# Side-chain recognition between a minibinder and a MarR-family regulator

The target was a DNA-binding transcriptional regulator of the MarR family from Bradyrhizobium, and its partner was an 86-residue minibinder.

Target sequence: MKMATQEQFDRALRDLIWNIVEIRAQLEEIDKSWAGLIGISEPQWLMLMAIDELDHGSGVSGIAVANKLGFHPAFITTQTKKLEQLEFLIRATSPDDARFLQISLTSKVRTEIAKLSDKRQAVNSTILNGLDEESLAYLNKRLNAIAKNSRLASQKLSLGLL

Starting binder: DDALRRAAFDALWFILERRPEGPPAEAAAREAGLTDPELARRVIEFVERGPDFNPDDEDALERFFREAAEDLGVPYPFDDDDDDWR

Here is the predicted structure of the unmutated complex.
Amino acid sequence: MKMATQEQFDRALRDLIWNIVEIRAQLEEIDKSWAGLIGISEPQWLMLMAIDELDHGSGVSGIAVANKLGFHPAFITTQTKKLEQLEFLIRATSPDDARFLQISLTSKVRTEIAKLSDKRQAVNSTILNGLDEESLAYLNKRLNAIAKNSRLASQKLSLGLL
Amino acid sequence: DDALRRAAFDALWFILERRPEGPPAEAAAREAGLTDPELARRVIEFVERGPDFNPDDEDALERFFREAAEDLGVPYPFDDDDDDWR
Repeated sequence: MKMATQEQFDRALRDLIWNIVEIRAQLEEIDKSWAGLIGISEPQWLMLMAIDELDHGSGVSGIAVANKLGFHPAFITTQTKKLEQLEFLIRATSPDDARFLQISLTSKVRTEIAKLSDKRQAVNSTILNGLDEESLAYLNKRLNAIAKNSRLASQKLSLGLL
Repeated sequence: DDALRRAAFDALWFILERRPEGPPAEAAAREAGLTDPELARRVIEFVERGPDFNPDDEDALERFFREAAEDLGVPYPFDDDDDDWR
């Protein structure tokens, strides 16, 4: 494989950035649709998805959800209280330390999400059209590295190290 | 304005999260993007006189930010579920 010239590399980087911008915008619109179908906001939908991803059987902290989503932790607390009022999640004291809360999804919200399964599968199949499992795994590996490097670059810039 | 208000609440969390080993409140406010000097002064004063609590106590954390909104004379911003705080 030939090494790319500086011009080719710069063009490829610009293409990547604009692809990410459009993909993010489209995924946000899709998530707004899911949220609307179960009567919640898109940020609240993201909280449900983050809790489901992070909970391995004993619940998750609000700080962990905030870190996963990049949301302000007070926003997480306020909005998860609203989701608890809808009976979509449970906020319970940790058995190890009563000062801390553990958040988990209820069977009620899991049933509501499950009603969307066929539509979500069809949308996901459209998004992934033309990609096989191997290509998707490779893409995810590279995107994870770029995300990590982007967080580092942003941090350096804010500190004046660049 | 909404951008300055967001910066104030981000600065409050930035300072809280890093206590007691974090940078001075003035430097922390600047790093959080709080460029308005008057708002930065009010944020710093609130942090310095505000209640002491463990930020992992989620109910105390919410009370702290509700009190901050009252002190700054702005609506508590985290009730609005249409605006994410990314």

The site centred on target residues Phe71 to Lys82, where a loop ran into a helix bearing nonpolar side chains, two threonines and two lysines. Target Glu42, Arg91 and Phe100 also contributed. The starting binder met this surface with helices 1 and 4, the loop preceding helix 4, and an acidic tail.

All structures and outcomes were computed rather than measured, each mutation being judged by its predicted effect on the interface. Every mutant was made from and compared with the reference, the best design up to that point.

## 1. Asp84Glu

Binder Asp84, in the tail, lay against target Pro43 and Phe71, near the like charge of Glu42. Lengthening it left the modelled interface essentially unchanged, and the starting design remained the reference. Glu84 made no persistent contact, suggesting that the original contacts were dispensable.

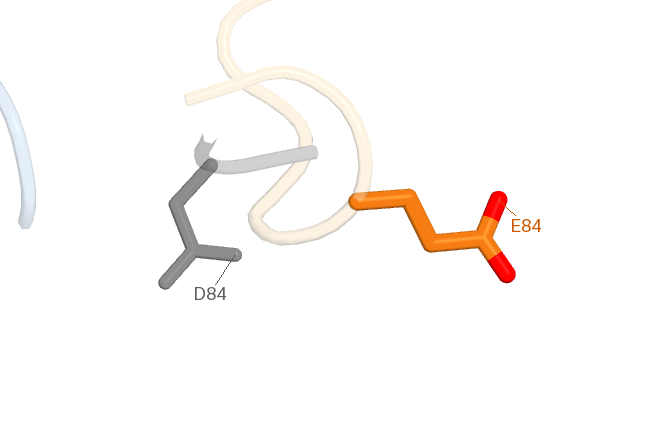
Asp84Glu, with the old binder laid onto the new pose, the old side chain gray and the new orange; target residues, blue in close-ups, are too distant to appear. These views use one predicted model apiece and draw its polar contacts as dashes; the discussion ignores those that don't recur across predictions.

## 2. Arg66Gln/Asp83Val/Arg86Leu

Binder Arg66 and Asp83 grazed target Thr78 and Phe75, respectively, while binder Arg86 formed a salt bridge with target Glu42 and touched Phe71. The modelled interface deteriorated. Gln66 had no steady partner, and although Val83 and Leu86 both met target Phe71, the salt bridge was gone. That loss was a plausible cause, but the three effects were inseparable.

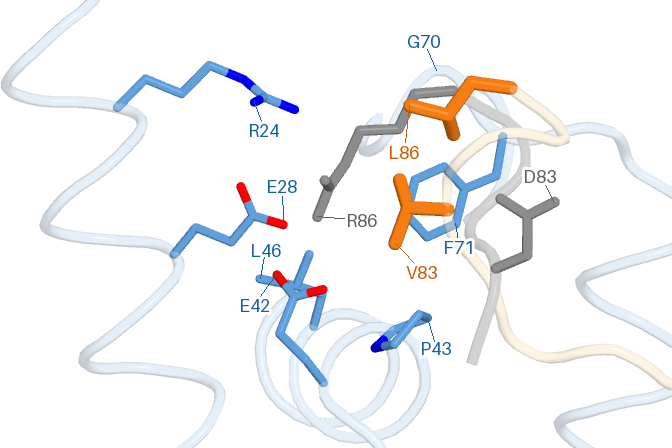
Arg86Leu and Asp83Val, with target residues including Glu42, Pro43 and Phe71.

## 3. Tyr76Phe

Binder Tyr76, early in the tail, rested against target Thr78 and hydrogen-bonded to it. Removing the hydroxyl made the modelled interface deteriorate. Phe76 kept the ring contact but lost the bond, and binder Glu62 also lost its bond to Thr78, suggesting that this threonine favored a polar partner.

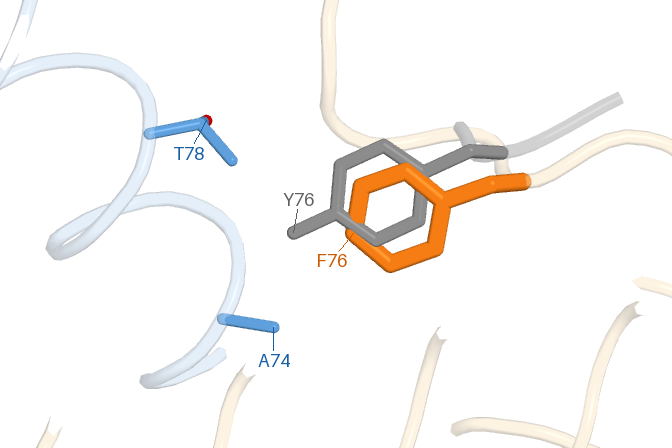
Tyr76Phe beside target Ala74 and Thr78.

## 4. Asp84Ala

Binder Asp84, next to target Glu42, Pro43 and Phe71, was cut back to a methyl group. The modelled interface held steady, and the mutation was not retained. Like glutamate, alanine had no lasting contact, so neither charge nor length seemed important here.

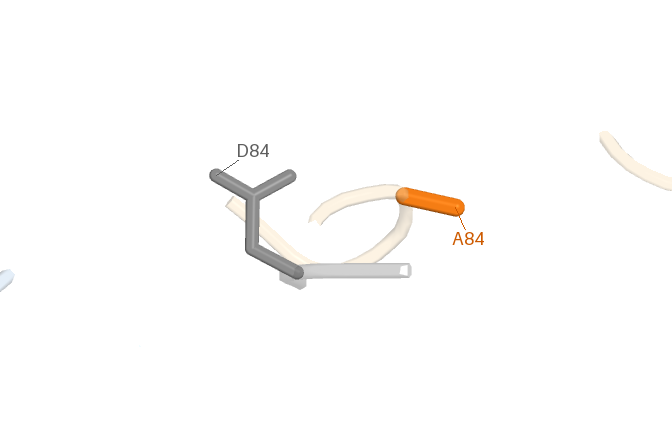
Asp84Ala, with the old binder laid onto the new pose and no target residue near enough to draw.

## 5. Pro55Leu

Binder Pro55, in the loop before helix 4, had no regular contact with the target. With leucine the modelled interface improved, and this mutant became the reference. Leu55 only brushed target Ile63, but binder Asp57 now met target Arg99 and Phe100, and binder Glu31 reached target Ser158. Removing the proline may have let the loop settle differently, outweighing the loss of binder Asp59's salt bridges.

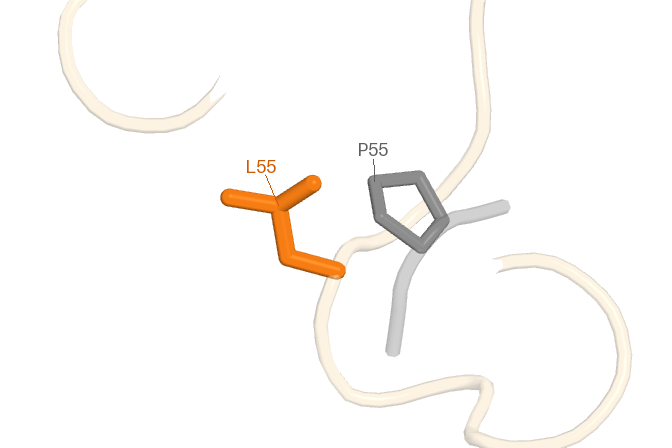
Pro55Leu, with no target residue near enough to draw.

## 6. Arg86Ile

In the new reference, binder Arg86 paired with target Glu42, lay against Pro43, Phe71 and Phe75, and shared a backbone hydrogen bond with His72. The modelled interface deteriorated on its replacement. Ile86 retained only Phe71. As with leucine, a branched hydrocarbon apparently could not supply arginine's combination of reach and positive charge.

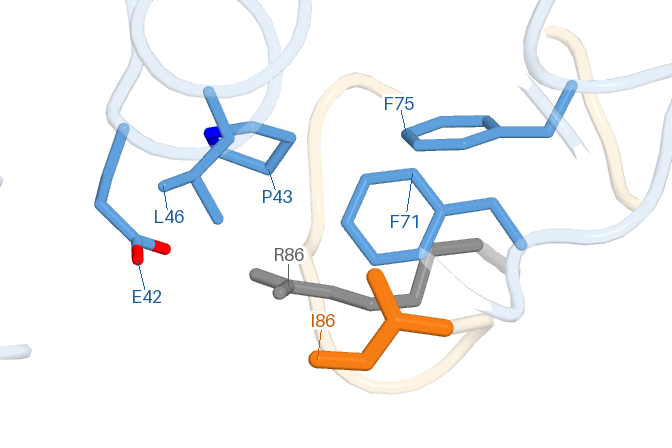
Arg86Ile with target Glu42, Pro43, Leu46, Phe71 and Phe75.

## 7. Pro20Ala/Asp56Glu

Binder Pro20, in helix 1, had no steady target partner, whereas loop residue Asp56 touched target Phe100. The modelled interface improved, and both mutations were carried forward. Glu56 still met Phe100, binder Asp59 regained its salt bridge to target Lys81, and binder Trp85 gained a backbone bond to target His72. Alanine may have steadied the helix, or glutamate may have fitted better; neither was tested alone.

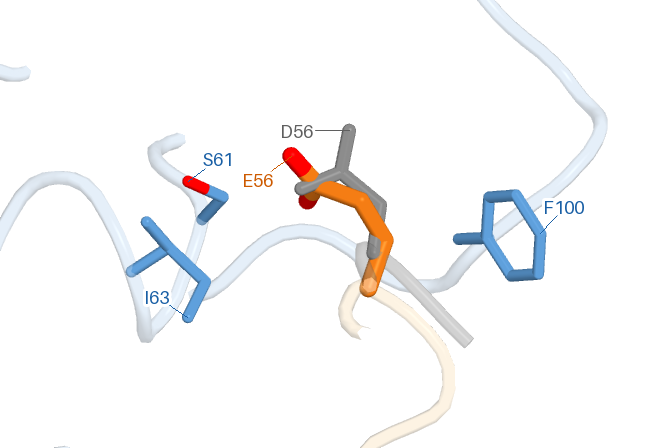
Asp56Glu with target Ser61, Ile63 and Phe100.

## 8. Tyr76Asn/Phe78Arg

Binder Tyr76 hydrogen-bonded to target Thr78, and binder Phe78 nestled among target His72, Ala74 and Phe75. The modelled interface deteriorated sharply. The binder could no longer be placed reliably, so new contacts could not be assigned. Removing both rings and bringing a charge to a largely nonpolar patch probably dislodged the tail.

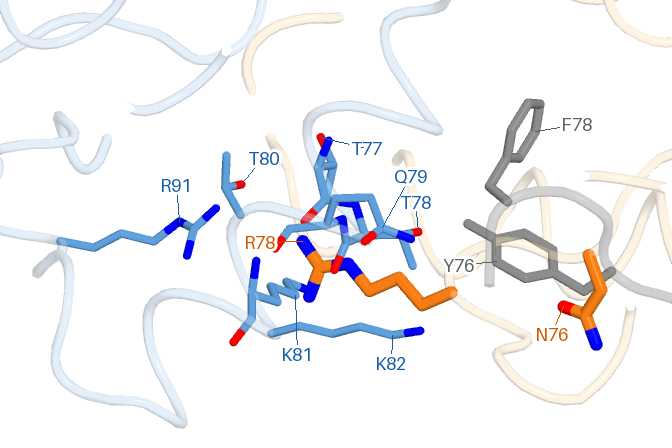
Phe78Arg and Tyr76Asn laid onto the earlier pose, with target Thr77 through Lys82 and Arg91.

## 9. Asn54Tyr/Glu56Asp/Asp80His

Binder Asn54 and Glu56 both touched target Phe100, while binder Asp80 skimmed target Phe75 and Gln79. A large deterioration of the modelled interface followed, leaving the binder's position uncertain. Aspartate 56 had been accommodated earlier, which cast more suspicion on the tyrosine or histidine without singling out either.

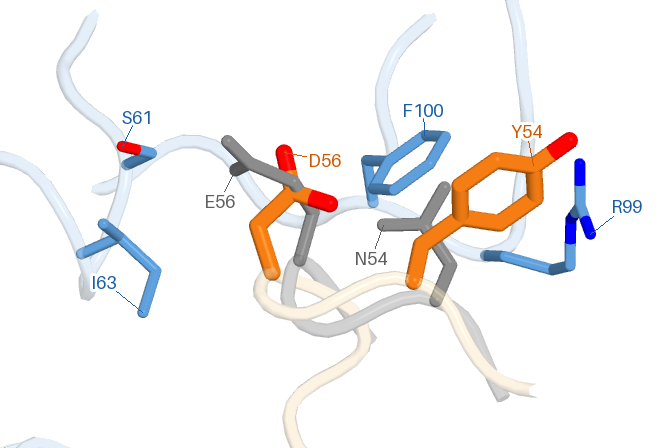
Glu56Asp and Asn54Tyr with target Ser61, Ile63, Arg99 and Phe100.

## 10. Arg5Leu/Asn54Pro/Asp84Glu

Binder Arg5 made no lasting contact, Asn54 lay against target Phe100, and binder Asp84 now only grazed target Phe75. Together the mutations improved the modelled interface, giving a new reference. Pro54 touched both target Arg99 and Phe100, while Leu5 and Glu84 found no steady partners. Proline may have fixed the loop in a useful shape, although its contribution was not isolated.

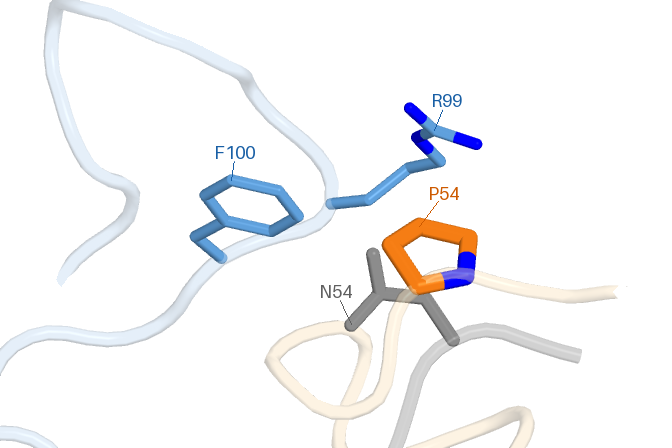
Asn54Pro beside target Arg99 and Phe100.

## 11. Asp57Glu/Phe78Ala

Binder Asp57 contacted target Arg99, and binder Phe78 covered target His72, Ala74 and Phe75 while its backbone bonded to Thr78. The modelled interface deteriorated severely, and no dependable arrangement emerged. Loss of the ring was the likelier cause, though Glu57 may have contributed.

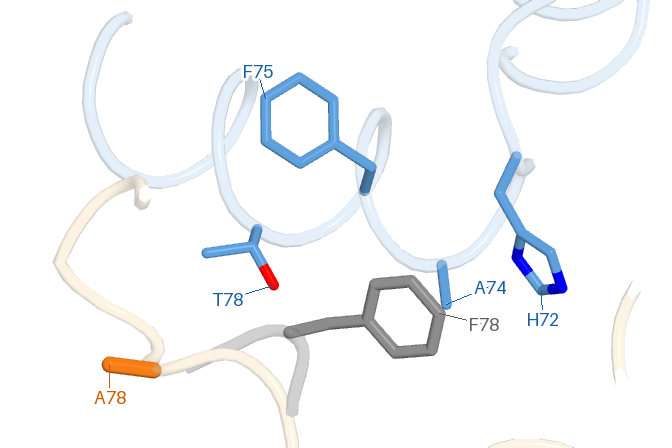
Phe78Ala laid onto the earlier pose, with target His72, Ala74, Phe75 and Thr78.

## 12. Pro54Tyr/Asp81Tyr/Trp85Ile

Binder Pro54 met target Arg99 and Phe100. In the tail, Asp81 formed a salt bridge with target Lys82, and Trp85 lightly touched target His72 and Phe75. This combination made the modelled interface deteriorate greatly, with no trustworthy placement of the binder. An altered loop or the missing tail charge could have been responsible, but no single mutation could be blamed.

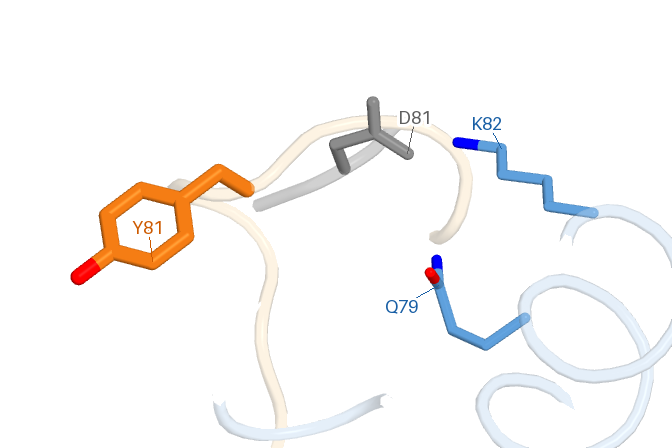
Asp81Tyr with target Gln79 and Lys82.

## 13. Arg6Tyr

Binder Arg6, in helix 1, had no persistent contact with the target. With tyrosine, the modelled interface deteriorated. Tyr6 had none either, and although binder Arg86 lost its backbone bond to target His72, the contacts offered no direct explanation.

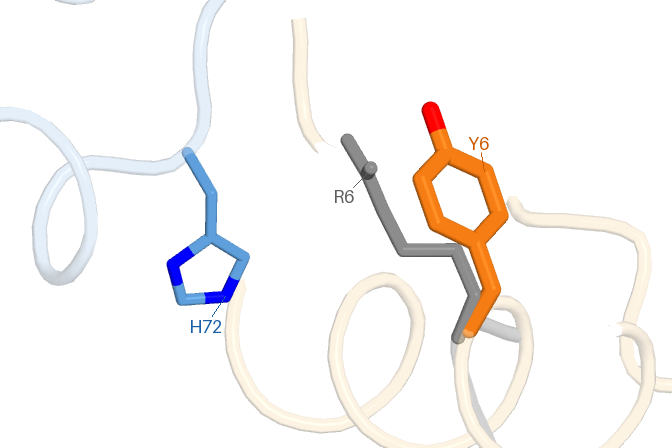
Arg6Tyr with target His72.

## 14. Phe78Leu

Binder Phe78, whose ring spanned target His72, Ala74 and Phe75, was exchanged for another nonpolar residue. The modelled interface deteriorated steeply. Leu78 kept Ala74 and Phe75 but lost His72 and the backbone bond to target Thr78. Hydrophobicity alone thus seemed insufficient, and a need for a broad, flat ring also fitted the arginine and alanine results.

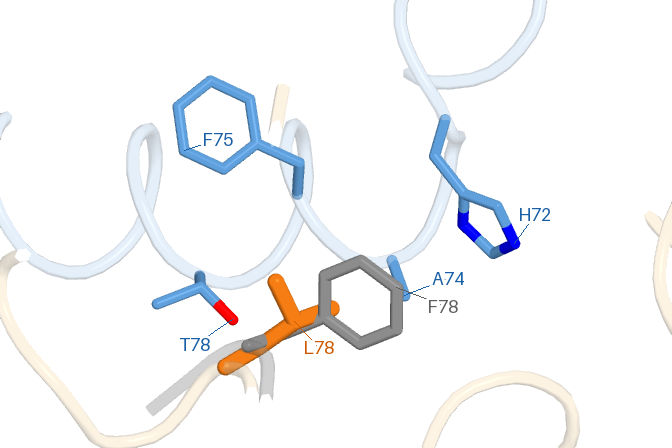
Phe78Leu with target His72, Ala74, Phe75 and Thr78.

## 15. Glu58Trp

Binder Glu58, in helix 4, hydrogen-bonded to target Thr77, formed a salt bridge with Arg91 and touched Leu101. The substitution caused the modelled interface to deteriorate. Trp58 spread across target Gly62, Ile63, Ile76, Thr77 and Leu101, but this wider coverage apparently did not repay the lost polar bonds.

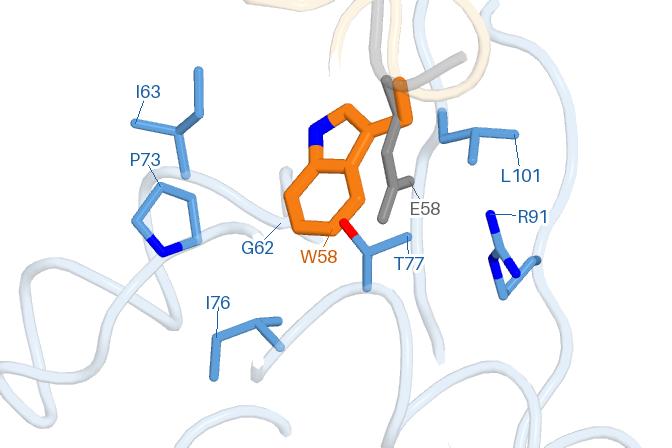
Glu58Trp among target residues including Ile63, Thr77, Arg91 and Leu101.

## 16. Arg30Lys/Pro54Glu

Binder Arg30, in helix 2, brushed target Ser158, and binder Pro54 rested against target Arg99 and Phe100. The modelled interface was little altered, so the reference stood. Lys30 reached target Leu159, and Glu54 kept Phe100. Unless the two effects cancelled, proline was not essential at position 54.

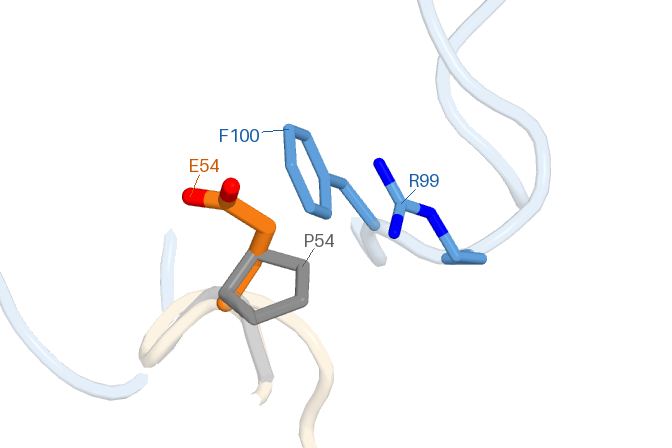
Pro54Glu beside target Arg99 and Phe100.

## 17. Glu31Lys

Binder Glu31, in helix 2, lay against target Gln155. On reversal of its charge, the modelled interface deteriorated sharply. Lys31 touched target Ser158 instead, a shift that did not account for so large an effect. Longer-range electrostatics or interactions within the binder may have been involved.

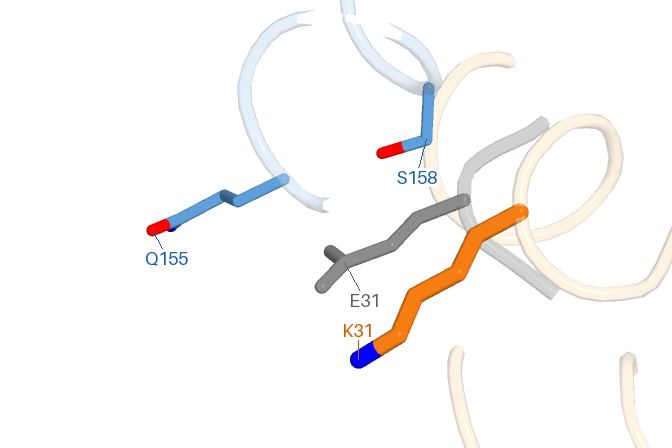
Glu31Lys with target Gln155 and Ser158.

## 18. Phe65Glu

Binder Phe65 projected from helix 4 onto target His72 and Ala74. The modelled interface deteriorated drastically, and the binder's placement became unreliable. A carboxylate is costly to remove from water and probably could not stand in for the ring on this patch.

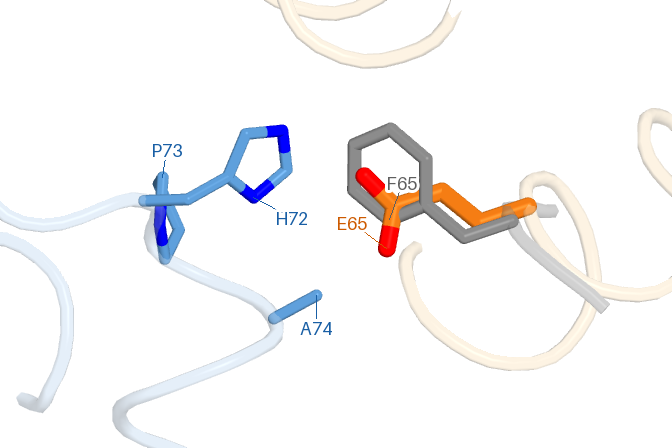
Phe65Glu with target His72, Pro73 and Ala74.

## The resulting design and the target's preferences

The best design was mutant 10, carrying Arg5Leu/Pro20Ala/Asn54Pro/Pro55Leu/Asp56Glu/Asp84Glu. Its modelled interface was greatly improved over the start and was predicted with confidence.

Final binder: DDALLRAAFDALWFILERRAEGPPAEAAAREAGLTDPELARRVIEFVERGPDFPLEDEDALERFFREAAEDLGVPYPFDDDDDEWR

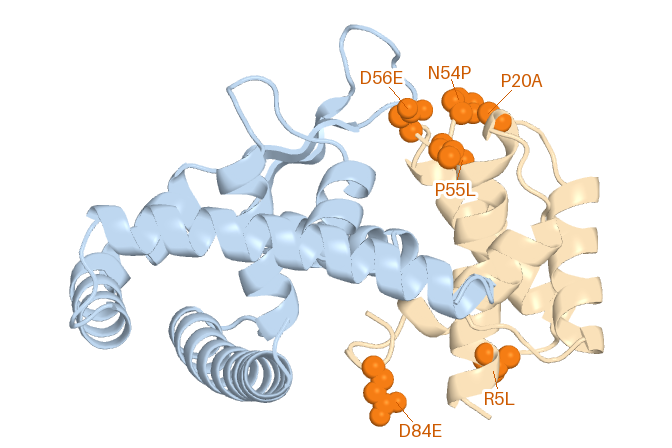
The whole final complex, with the target pale blue, the binder pale orange and side chains differing from the start as orange spheres.

The predictions favored phenylalanines at binder positions 65 and 78, both against target His72 and Ala74, beside the untested binder Trp13. Around this aromatic centre they favored matched polar groups: binder Glu58 for target Thr77 and Arg91, binder Arg86 for target Glu42, and glutamate over lysine at binder position 31. Tyrosine was preferred to phenylalanine at binder position 76, although its bond to target Thr78 did not persist in the final design.

The binder loop facing target Arg99 and Phe100 offered room for improvement, with leucine favored at 55 and proline or glutamate accommodated at 54. Tail position 84 was permissive. The predictions argued against shrinking or charging the central rings, trading salt bridges for nonpolar bulk and, less certainly, placing tyrosine at 54. Binder Arg6 also showed that a residue without steady target contacts was not necessarily free to change.